Mutations in a nanobody designed against a phage-related protein from Desulfitobacterium hafniense

Target sequence: MFQIEFYNDAQGNSPIEDFLDKLDKKAATSKANRVRLKKIYEYLDILEKLGPIGEPYTKHLDGKIWELRPYSDRILFAGLIDGKFILLHHFVKKTNKTPRREIEKALTNLEDYIQRAKE

Starting nanobody sequence: QVQLQESGGGLVQAGGSLRLSCTYSGQTFEIFHLGWFRQAPGKERETVATIIRISGRTQYADAVKGRFTISRDNAKDTVYLEMNSLKPEDTAVYYCASTFSFSASAPYDNWGQGTQVTVSS

Co-folded model of the target and the binder:
Amino acid sequence: MFQIEFYNDAQGNSPIEDFLDKLDKKAATSKANRVRLKKIYEYLDILEKLGPIGEPYTKHLDGKIWELRPYSDRILFAGLIDGKFILLHHFVKKTNKTPRREIEKALTNLEDYIQRAKE
Amino acid sequence: QVQLQESGGGLVQAGGSLRLSCTYSGQTFEIFHLGWFRQAPGKERETVATIIRISGRTQYADAVKGRFTISRDNAKDTVYLEMNSLKPEDTAVYYCASTFSFSASAPYDNWGQGTQVTVSS
């Protein structure tokens, strides 16, 4: 079983938690957003229990960056040495290929995480 | 449906310690938050501590910060409340609860039956 961590910036803000909180509020009055939220939770549970087992659940993108693929939502994450996965960035799929800007955002957040973990 | 069962309550002297356990079963992917709540006689139920099951991020009521620790063991489908430096004011029935909501302030969907904690002076 793997550990999952949500990335936080230096102020304690988490892009993934912010996204999930907003989605949760929408899901109170939207069956479609409720279905999105449940699928995200199912895929996080799969990642925790089984790791990045491949498509349709996960896909390796570039270097340390992987993506979790619940429906049209994408969560970029990285594996850590101590058996953890860190969730870095969320976006909604608009094309079949992950835009470079999304990967770069995840890499920036990963670099921030690694630097602050050394301290 | 998620089912929860508390254990570990009892009588303890002020300044003492207890560890509560809550084992959950059912559709665990529908559990996003777990929490400990308490209700003293004649008072409203109040939040003690919450934890995000997947990430382990915690929140605490001010009255218990520094004395209580919530934790989870996802391999055992169990959440814990370690209670130290107990005071008579901590006397209450303690409940474990879960919700799929990301908001810790949203209504919790599933509740255990509760376990009594009594702190004597």
């Amino acid at each position: 079983m793997f550990q999952i961590e949500f990335y936080n910036d230096a102020q304690g803000n988490s892009p993934i938690e912010d996204f999930l909180d907003k989605l949760d509020k929408k899901a109170a009055t939207s069956k479609a957003n409720r279905v999105r939220l449940k699928k995200i939770y199912e895929y996080l549970d799969i990642l925790e229990k089984l790791g990045p087992i491949g498509e349709p659940y996960t896909k390796h993108l570039d270097g340390k960056i992987w993506e979790l693929r619940p429906y049209s939502d994408r969560i970029l994450f990285a594996g850590l040495i101590d058996g953890k996965f860190i969730l870095l960035h969320h976006f909604v799929k608009k094309t079949n290929k992950t835009p470079r800007r999304e990967i770069e955002k995840a890499l920036t957040n990963l670099e921030d995480y690694i630097q602050r973990a050394k301290e | 449906q998620v089912q929860l069962q508390e254990s570990g309550g009892g009588l303890v002297q002020a300044g003492g310690s207890l560890r509560l356990s809550c084992t959950y079963s059912g559709q665990t992917f529908e559990i996003f938050h777990l929490g400990w709540f308490r209700q003293a006689p004649g008072k409203e139920r109040e939040t003690v501590a919450t934890i995000i099951r997947i990430s382990g991020r915690t929140q605490y009521a001010d009255a218990v910060k520094g004395r209580f620790t919530i934790s989870r063991d996802n391999a055992k489908d169990t959440v814990y409340l370690e209670m130290n430096s107990l005071k008579p004011e901590d006397t209450a029935v303690y409940y474990c609860a879960s919700t799929f909501s990301f908001s810790a302030s949203a209504p919790y969907d599933n509740w255990g039956q509760g376990t009594q904690v009594t702190v004597s002076s």

The site is largely helical. On the target, Leu20, Leu37, Tyr41 and Leu44 lie among charged residues that include Glu17, Asp21, Asp24, Lys38, Glu42, Asp45 and Glu48, while a neighboring strand contributes Ile4, Glu5 and Phe6. All structures and binding effects described here are computed predictions, not experimental results. Residues are numbered sequentially along each chain, without an antibody numbering scheme. Every mutation is in the nanobody, and each variant is compared with the template, the best design up to that point.

The first variant combines Ser55Ile in CDR2 with Ser101His in CDR3. Ser55 rests against target Phe6, and Ser101 hydrogen-bonds to target Asp24. For this variant, the predicted strength of binding grows, and it becomes the template. Ile55 covers target Ile4 as well as Phe6, while His101 keeps the hydrogen bond and also packs against Asp24. The added contact surface may outweigh contacts lost by nanobody Phe32 and Arg57, although neither mutation can be credited alone.

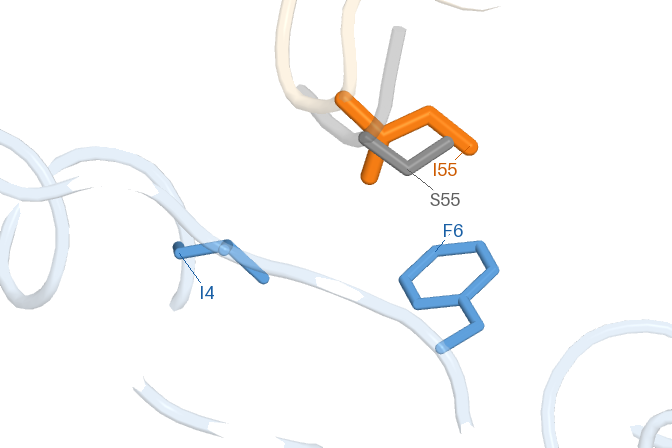
Ser55Ile beside target Ile4 and Phe6, with the old side chain in gray, the new one in orange and target residues in blue. Only one of the repeated predictions is pictured each time, with dashes for its possible hydrogen bonds; the discussion ignores those that don't recur across predictions.

Phe102Ala and Ser103Glu both alter CDR3. Phe102 lies across target Glu17, Leu20, Asp21 and Asp24, and both residues bond to Asp24 through their backbones. The pair is likely an improvement and is carried forward. Ala102 keeps the Leu20 contact, Glu103 reaches target Lys25, and both backbone bonds survive. Nanobody Phe32 also regains contact with Leu20. A large ring may be unnecessary on this mostly acidic patch, though Glu103 brings its own negative charge close to Asp24.

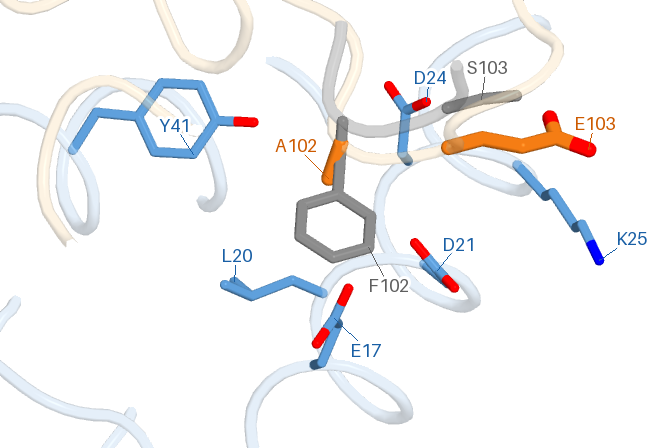
Phe102Ala and Ser103Glu with target Glu17, Leu20, Asp21, Asp24, Lys25 and Tyr41.

Ile52Phe enlarges a CDR2 residue that only grazes target Glu17. Predicted affinity for the target worsens sharply, so the template is retained. The new ring reaches target Phe6, but nanobody Phe32 leaves target Leu20, and Phe100 and Glu103 lose their backbone bonds to target Tyr41 and Asp24, respectively. The extra bulk probably disturbs the seating of the neighboring loops.

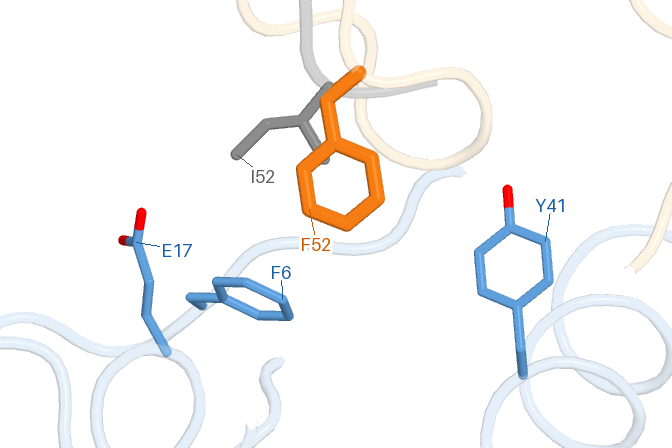
Ile52Phe with target Phe6, Glu17 and Tyr41.

Phe32Tyr and His101Thr change the CDR1 ring lying against target Leu20 and Tyr41 and the histidine bonded to target Asp24. With both in place, modelled binding falls steeply. Tyr32 retains only Tyr41, and Thr101 hardly reaches Asp24. A hydroxyl may be poorly tolerated beside the nonpolar Leu20, and the lost hydrogen bond could add to the cost.

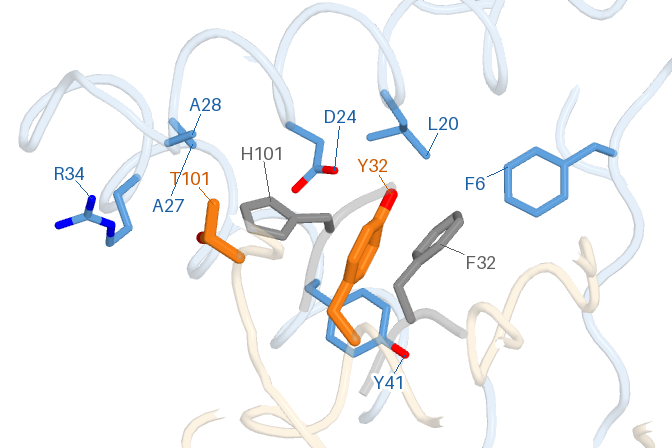
Phe32Tyr and His101Thr amid target Phe6, Leu20, Asp24, Arg34 and Tyr41.

Phe29Arg and Arg53Asn replace a CDR1 ring that rests on target Lys38, Glu42 and Asp45 and a CDR2 arginine that forms salt bridges with target Asp45 and Glu48. For this variant, the computed strength of binding shrinks greatly. The nanobody adopts a different pose, in which neither new residue holds a steady contact. Placing a positive charge at position 29 evidently does not make up for removing both the ring and the salt bridges.

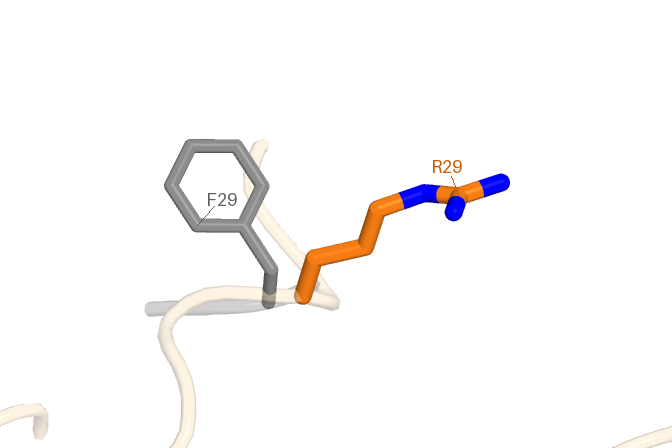
Phe29Arg, with the template superposed on the variant's pose and no target residue near enough to draw.

Phe29Val shrinks the same ring, and Ala102His enlarges the small residue against target Leu20. The combination is likely a major setback. Val29 touches only target Glu42. His102 adds contacts, including a hydrogen bond to target Asp21, but nanobody Phe32 loses Leu20 and Arg53 loses its bridge to target Glu48. New salt bridges elsewhere appear not to compensate.

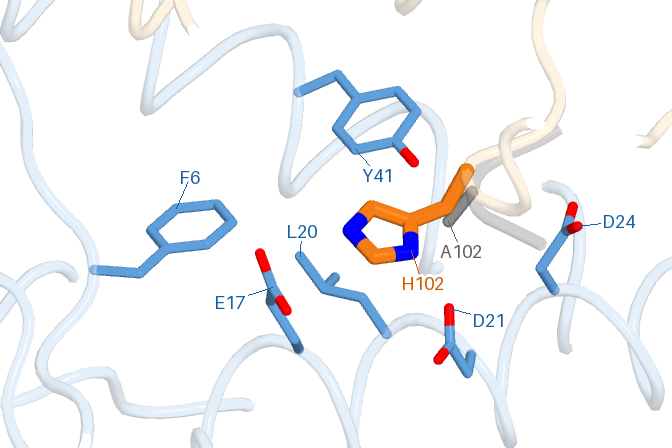
Ala102His with target Glu17, Leu20, Asp21 and Asp24.

Ile52Lys and Ile55Asp introduce charges into CDR2, where Ile52 skims target Glu17 and Ile55 covers target Ile4, Glu5 and Phe6. Predicted affinity worsens greatly, and no reliable binding pose emerges. There are thus no contacts to interpret, but an aspartate would be expected to sit badly against nonpolar side chains and near Glu5.

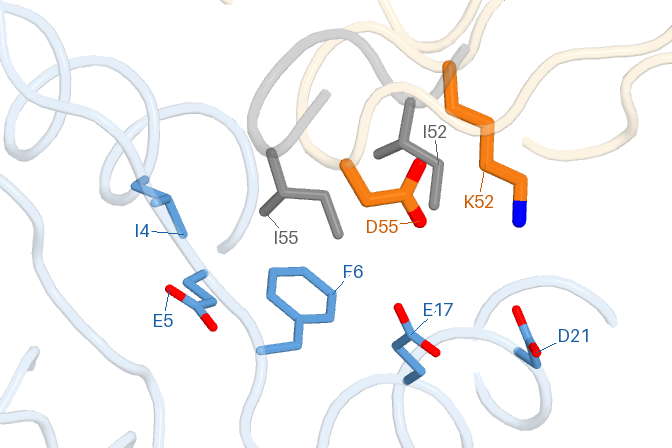
Ile52Lys and Ile55Asp with target Ile4, Glu5, Phe6, Glu17 and Asp21.

Phe29Tyr and Phe32Leu change both CDR1 rings, one lying along target Lys38, Glu42 and Asp45, the other against target Leu20 and Tyr41. With these in place, modelled binding drops heavily. The complex has no well-defined arrangement. Both substitutions are chemically conservative, which suggests that at least one position depends on the particular shape or nonpolar character of phenylalanine.

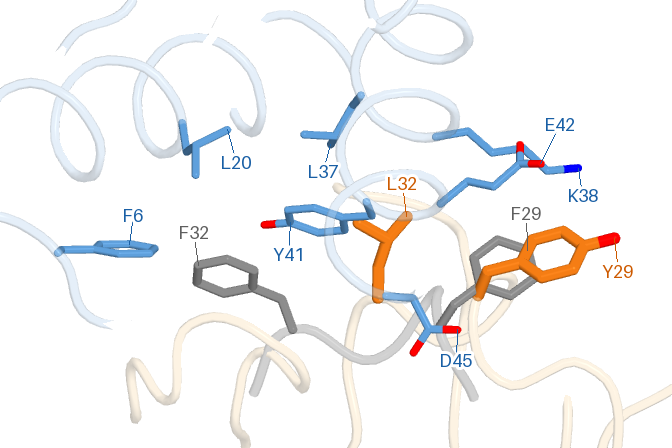
Phe29Tyr and Phe32Leu with target Leu20, Lys38, Tyr41, Glu42 and Asp45.

Ile52His and Ala102Tyr put rings in place of the residues next to target Glu17 and Leu20, respectively. The predicted strength of binding shrinks markedly. His52 hydrogen-bonds to target Tyr41 and Tyr102 to Glu17, yet nanobody Ile54 loses target Leu44 and Glu48, and Phe29 loses target Asp45. As with Ile52Phe, added bulk seems to buy local contacts at the expense of established ones.

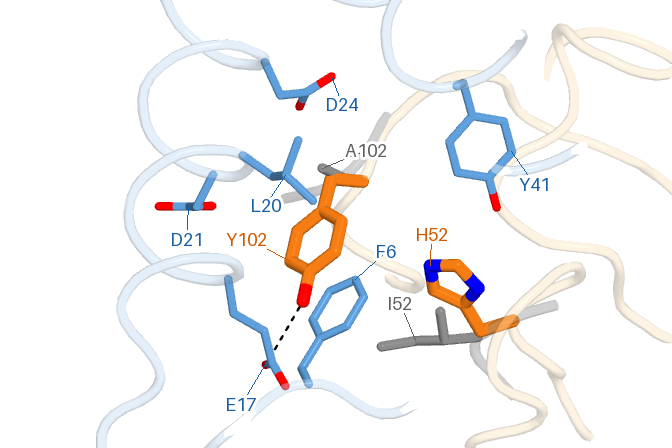
Ile52His and Ala102Tyr with target Glu17, Leu20, Asp21, Asp24 and Tyr41.

Glu30Ser removes a CDR1 salt bridge to target Lys38, while Ile55Leu reshapes the side chain on the target strand. The pair is likely a setback. Ser30 makes no lasting contact, and Leu55 keeps target Phe6 but trades Ile4 and Glu5 for Tyr41. Nanobody Phe100 also loses target Arg34 and Lys38. Either the missing charge or the altered branching could be responsible.

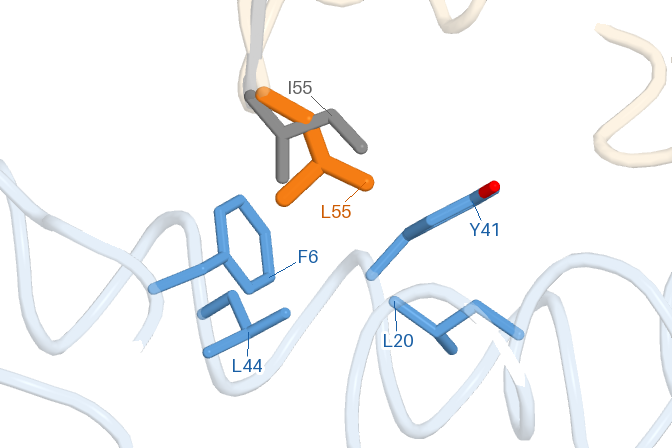
Ile55Leu near target Phe6, Leu20, Tyr41 and Leu44, with the template superposed on the variant's pose.

Phe29Gln, made alone, replaces the ring on target Lys38, Glu42 and Asp45 with a flexible amide. Computed affinity worsens substantially. The pose shifts, Gln29 hydrogen-bonds to target Lys49 instead, and nanobody Glu30 loses its salt bridge to Lys38. The ring probably holds CDR1 in position by lying along the carbon portions of those charged side chains.

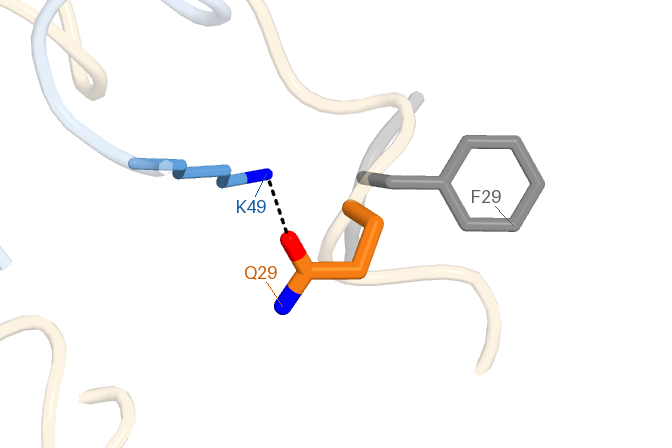
Phe29Gln and target Lys49, with the template superposed on the variant's pose.

Phe29Met exchanges that ring for a nonpolar chain, and Glu103Leu removes an acid that touches target Lys25 and lies near target Asp24. With both in place, predicted binding falls a long way. Met29 merely brushes target Tyr41 and Glu42, while Leu103 contacts target Asp21 and Lys25 but lacks the backbone bond to Asp24. Any relief of charge repulsion appears too small to offset these losses.

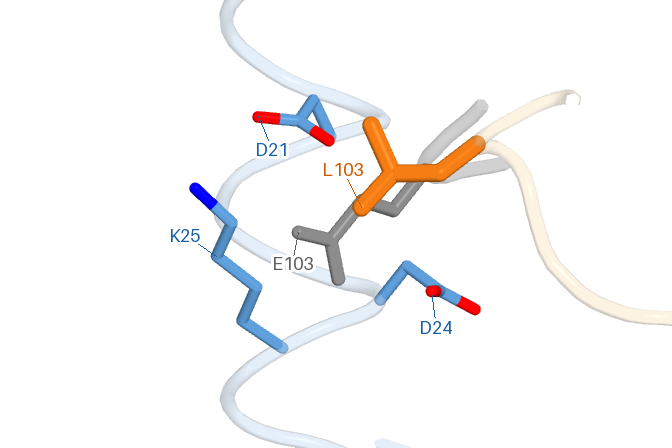
Glu103Leu with target Asp21, Asp24 and Lys25.

Ile55Ser and His101Ser restore the original serines where the template contacts the target strand and target Asp24. For this variant, the modelled strength of binding shrinks. Ser55 touches only target Phe6, and Ser101 keeps the hydrogen bond without the packing. This mirrors the first variant and supports a benefit from a larger side chain at one or both positions.

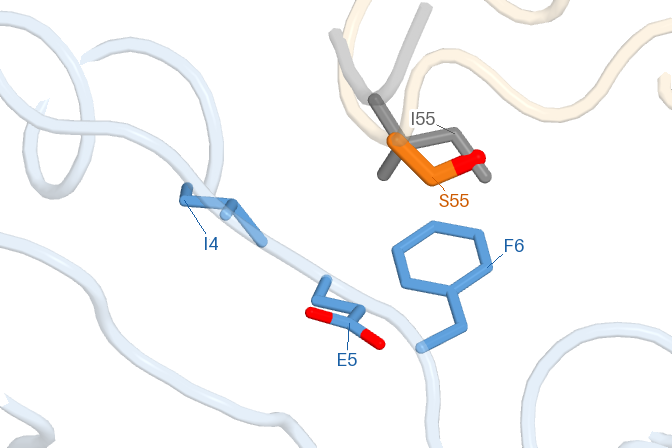
Ile55Ser with target Ile4, Glu5 and Phe6.

Phe29Ser, also made alone, leaves a small polar group where the ring meets target Lys38, Glu42 and Asp45. It is likely a setback, though a milder one than Phe29Gln. The pose again shifts, Ser29 only grazes target Lys49, and the bridge from nanobody Glu30 to Lys38 disappears, consistent with an anchoring role for the ring. The contacts do not explain why serine costs less than glutamine.

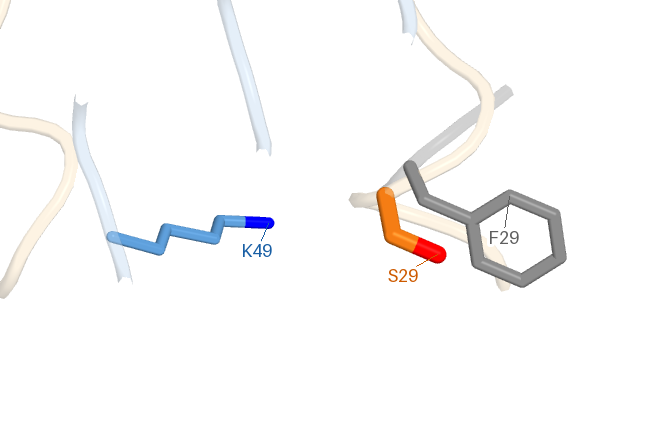
Phe29Ser and target Lys49, with the template superposed on the variant's pose.

Glu30Asp shortens the acid paired with target Lys38, and His101Gln replaces the ring bonded to target Asp24. Predicted affinity worsens severely, with no dependable pose. Although charge and hydrogen-bonding capacity are preserved, reach or geometry may matter at either position.

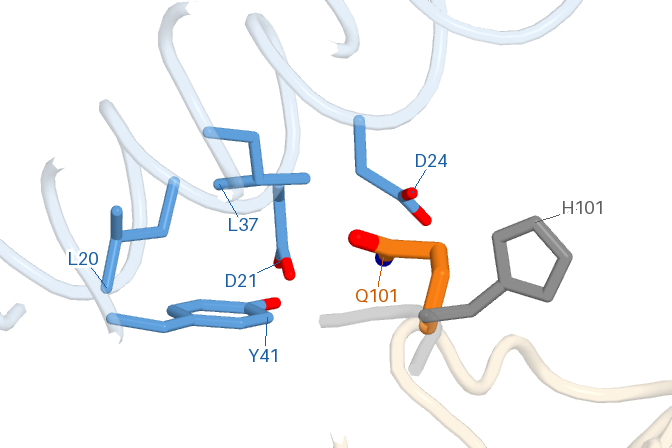
His101Gln near target Leu20, Asp21 and Asp24, with the variant superposed on the template's pose.

Ile54Leu and Ile55Leu alter adjacent CDR2 residues, the former contacting target Ile4, Leu44 and Glu48, the latter target Ile4, Glu5 and Phe6. With the leucines in place, computed binding falls sharply, and the nanobody cannot be placed with confidence. Because side-chain size is unchanged, the result suggests that branching next to the backbone matters in this loop.

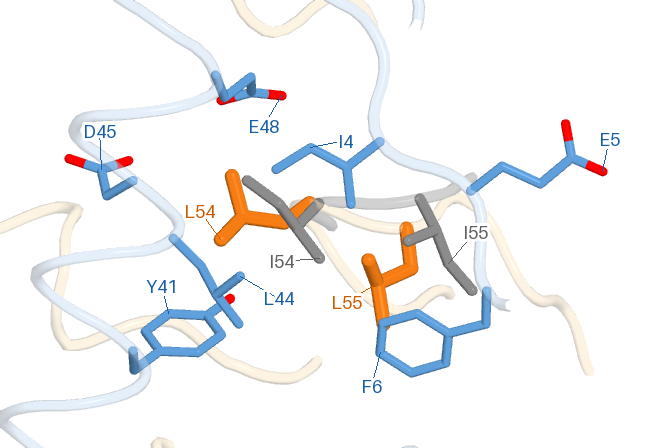
Ile54Leu and Ile55Leu with target Ile4, Glu5, Phe6, Leu44 and Glu48.

Arg53Gly removes the salt bridges to target Asp45 and Glu48, and Phe100Tyr adds a hydroxyl to the CDR3 ring set among target Arg34, Leu37, Lys38 and Tyr41. The predicted strength of binding shrinks drastically, and no convincing pose is found. Lost charge pairing, a looser CDR2 or a crowded hydroxyl could each contribute.

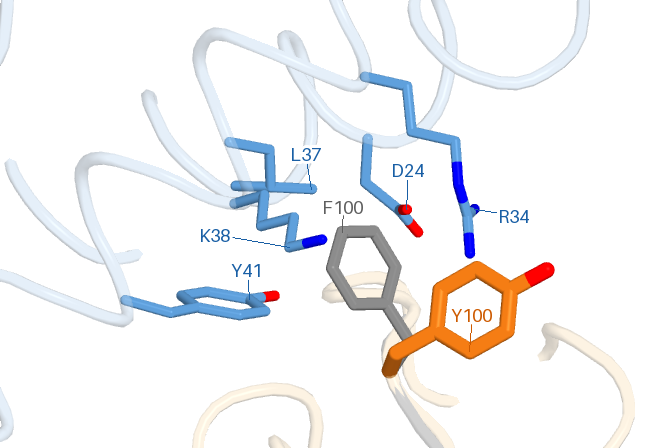
Phe100Tyr with target Arg34, Leu37, Lys38 and Tyr41, with the variant superposed on the template's pose.

Ile55Thr puts a smaller, more polar residue against target Ile4, Glu5 and Phe6. It is likely an improvement and becomes the template. Thr55 keeps Ile4 and Phe6 but releases Glu5, and nanobody Ile54 now reaches Phe6 too. Threonine shares the β-branch of isoleucine, which serine, leucine and aspartate lack, so it may preserve the fit while leaving its neighbor more room.

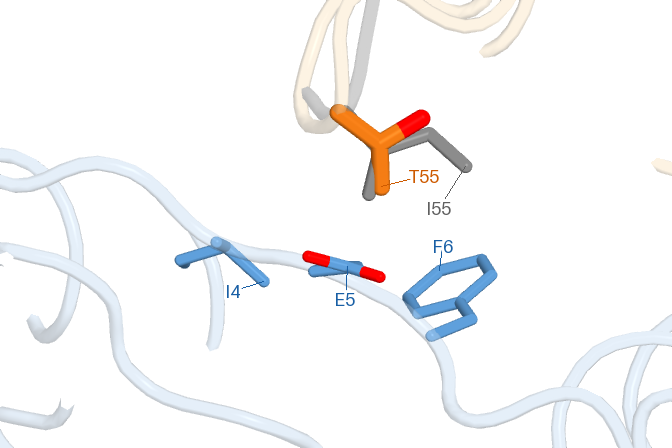
Ile55Thr with target Ile4, Glu5 and Phe6.

This variant is the best overall. It carries Ser55Thr, Ser101His, Phe102Ala and Ser103Glu relative to the start, has a confidently modelled interface, and is predicted to bind far better than the starting nanobody.

Final nanobody sequence: QVQLQESGGGLVQAGGSLRLSCTYSGQTFEIFHLGWFRQAPGKERETVATIIRITGRTQYADAVKGRFTISRDNAKDTVYLEMNSLKPEDTAVYYCASTFHAEASAPYDNWGQGTQVTVSS

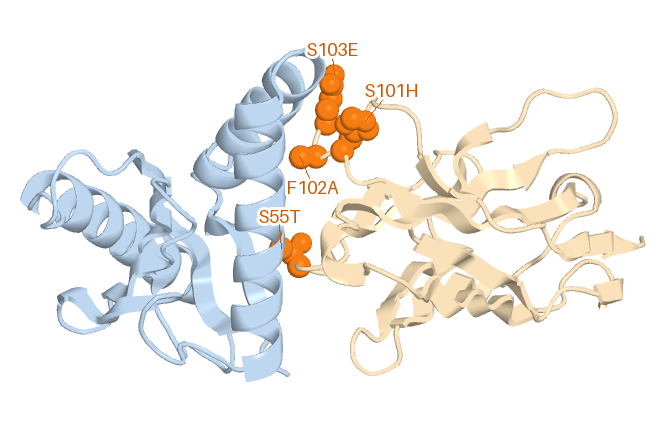
The final complex, with the target in pale blue, the nanobody in pale orange and side chains that differ from the start as orange spheres.

The predictions favor a nanobody that surrounds target Tyr41 with phenylalanines at positions 29, 32 and 100, the evidence being most direct for position 29. On the target strand, they favor β-branched residues, with Ile54 and Thr55 covering target Ile4 and Phe6. Around these, the preferred design pairs nanobody Glu30, Arg53 and Arg57 with target Lys38, Glu48 and Glu17, respectively. Its CDR3 holds target Asp24 through the His101 side chain and the backbones of a small residue at 102 and Glu103, although these preferences come from paired mutations. The predictions argue against replacing Phe29, introducing a ring at position 52, using leucine at 55, and adding bulk that gains new contacts by displacing existing ones.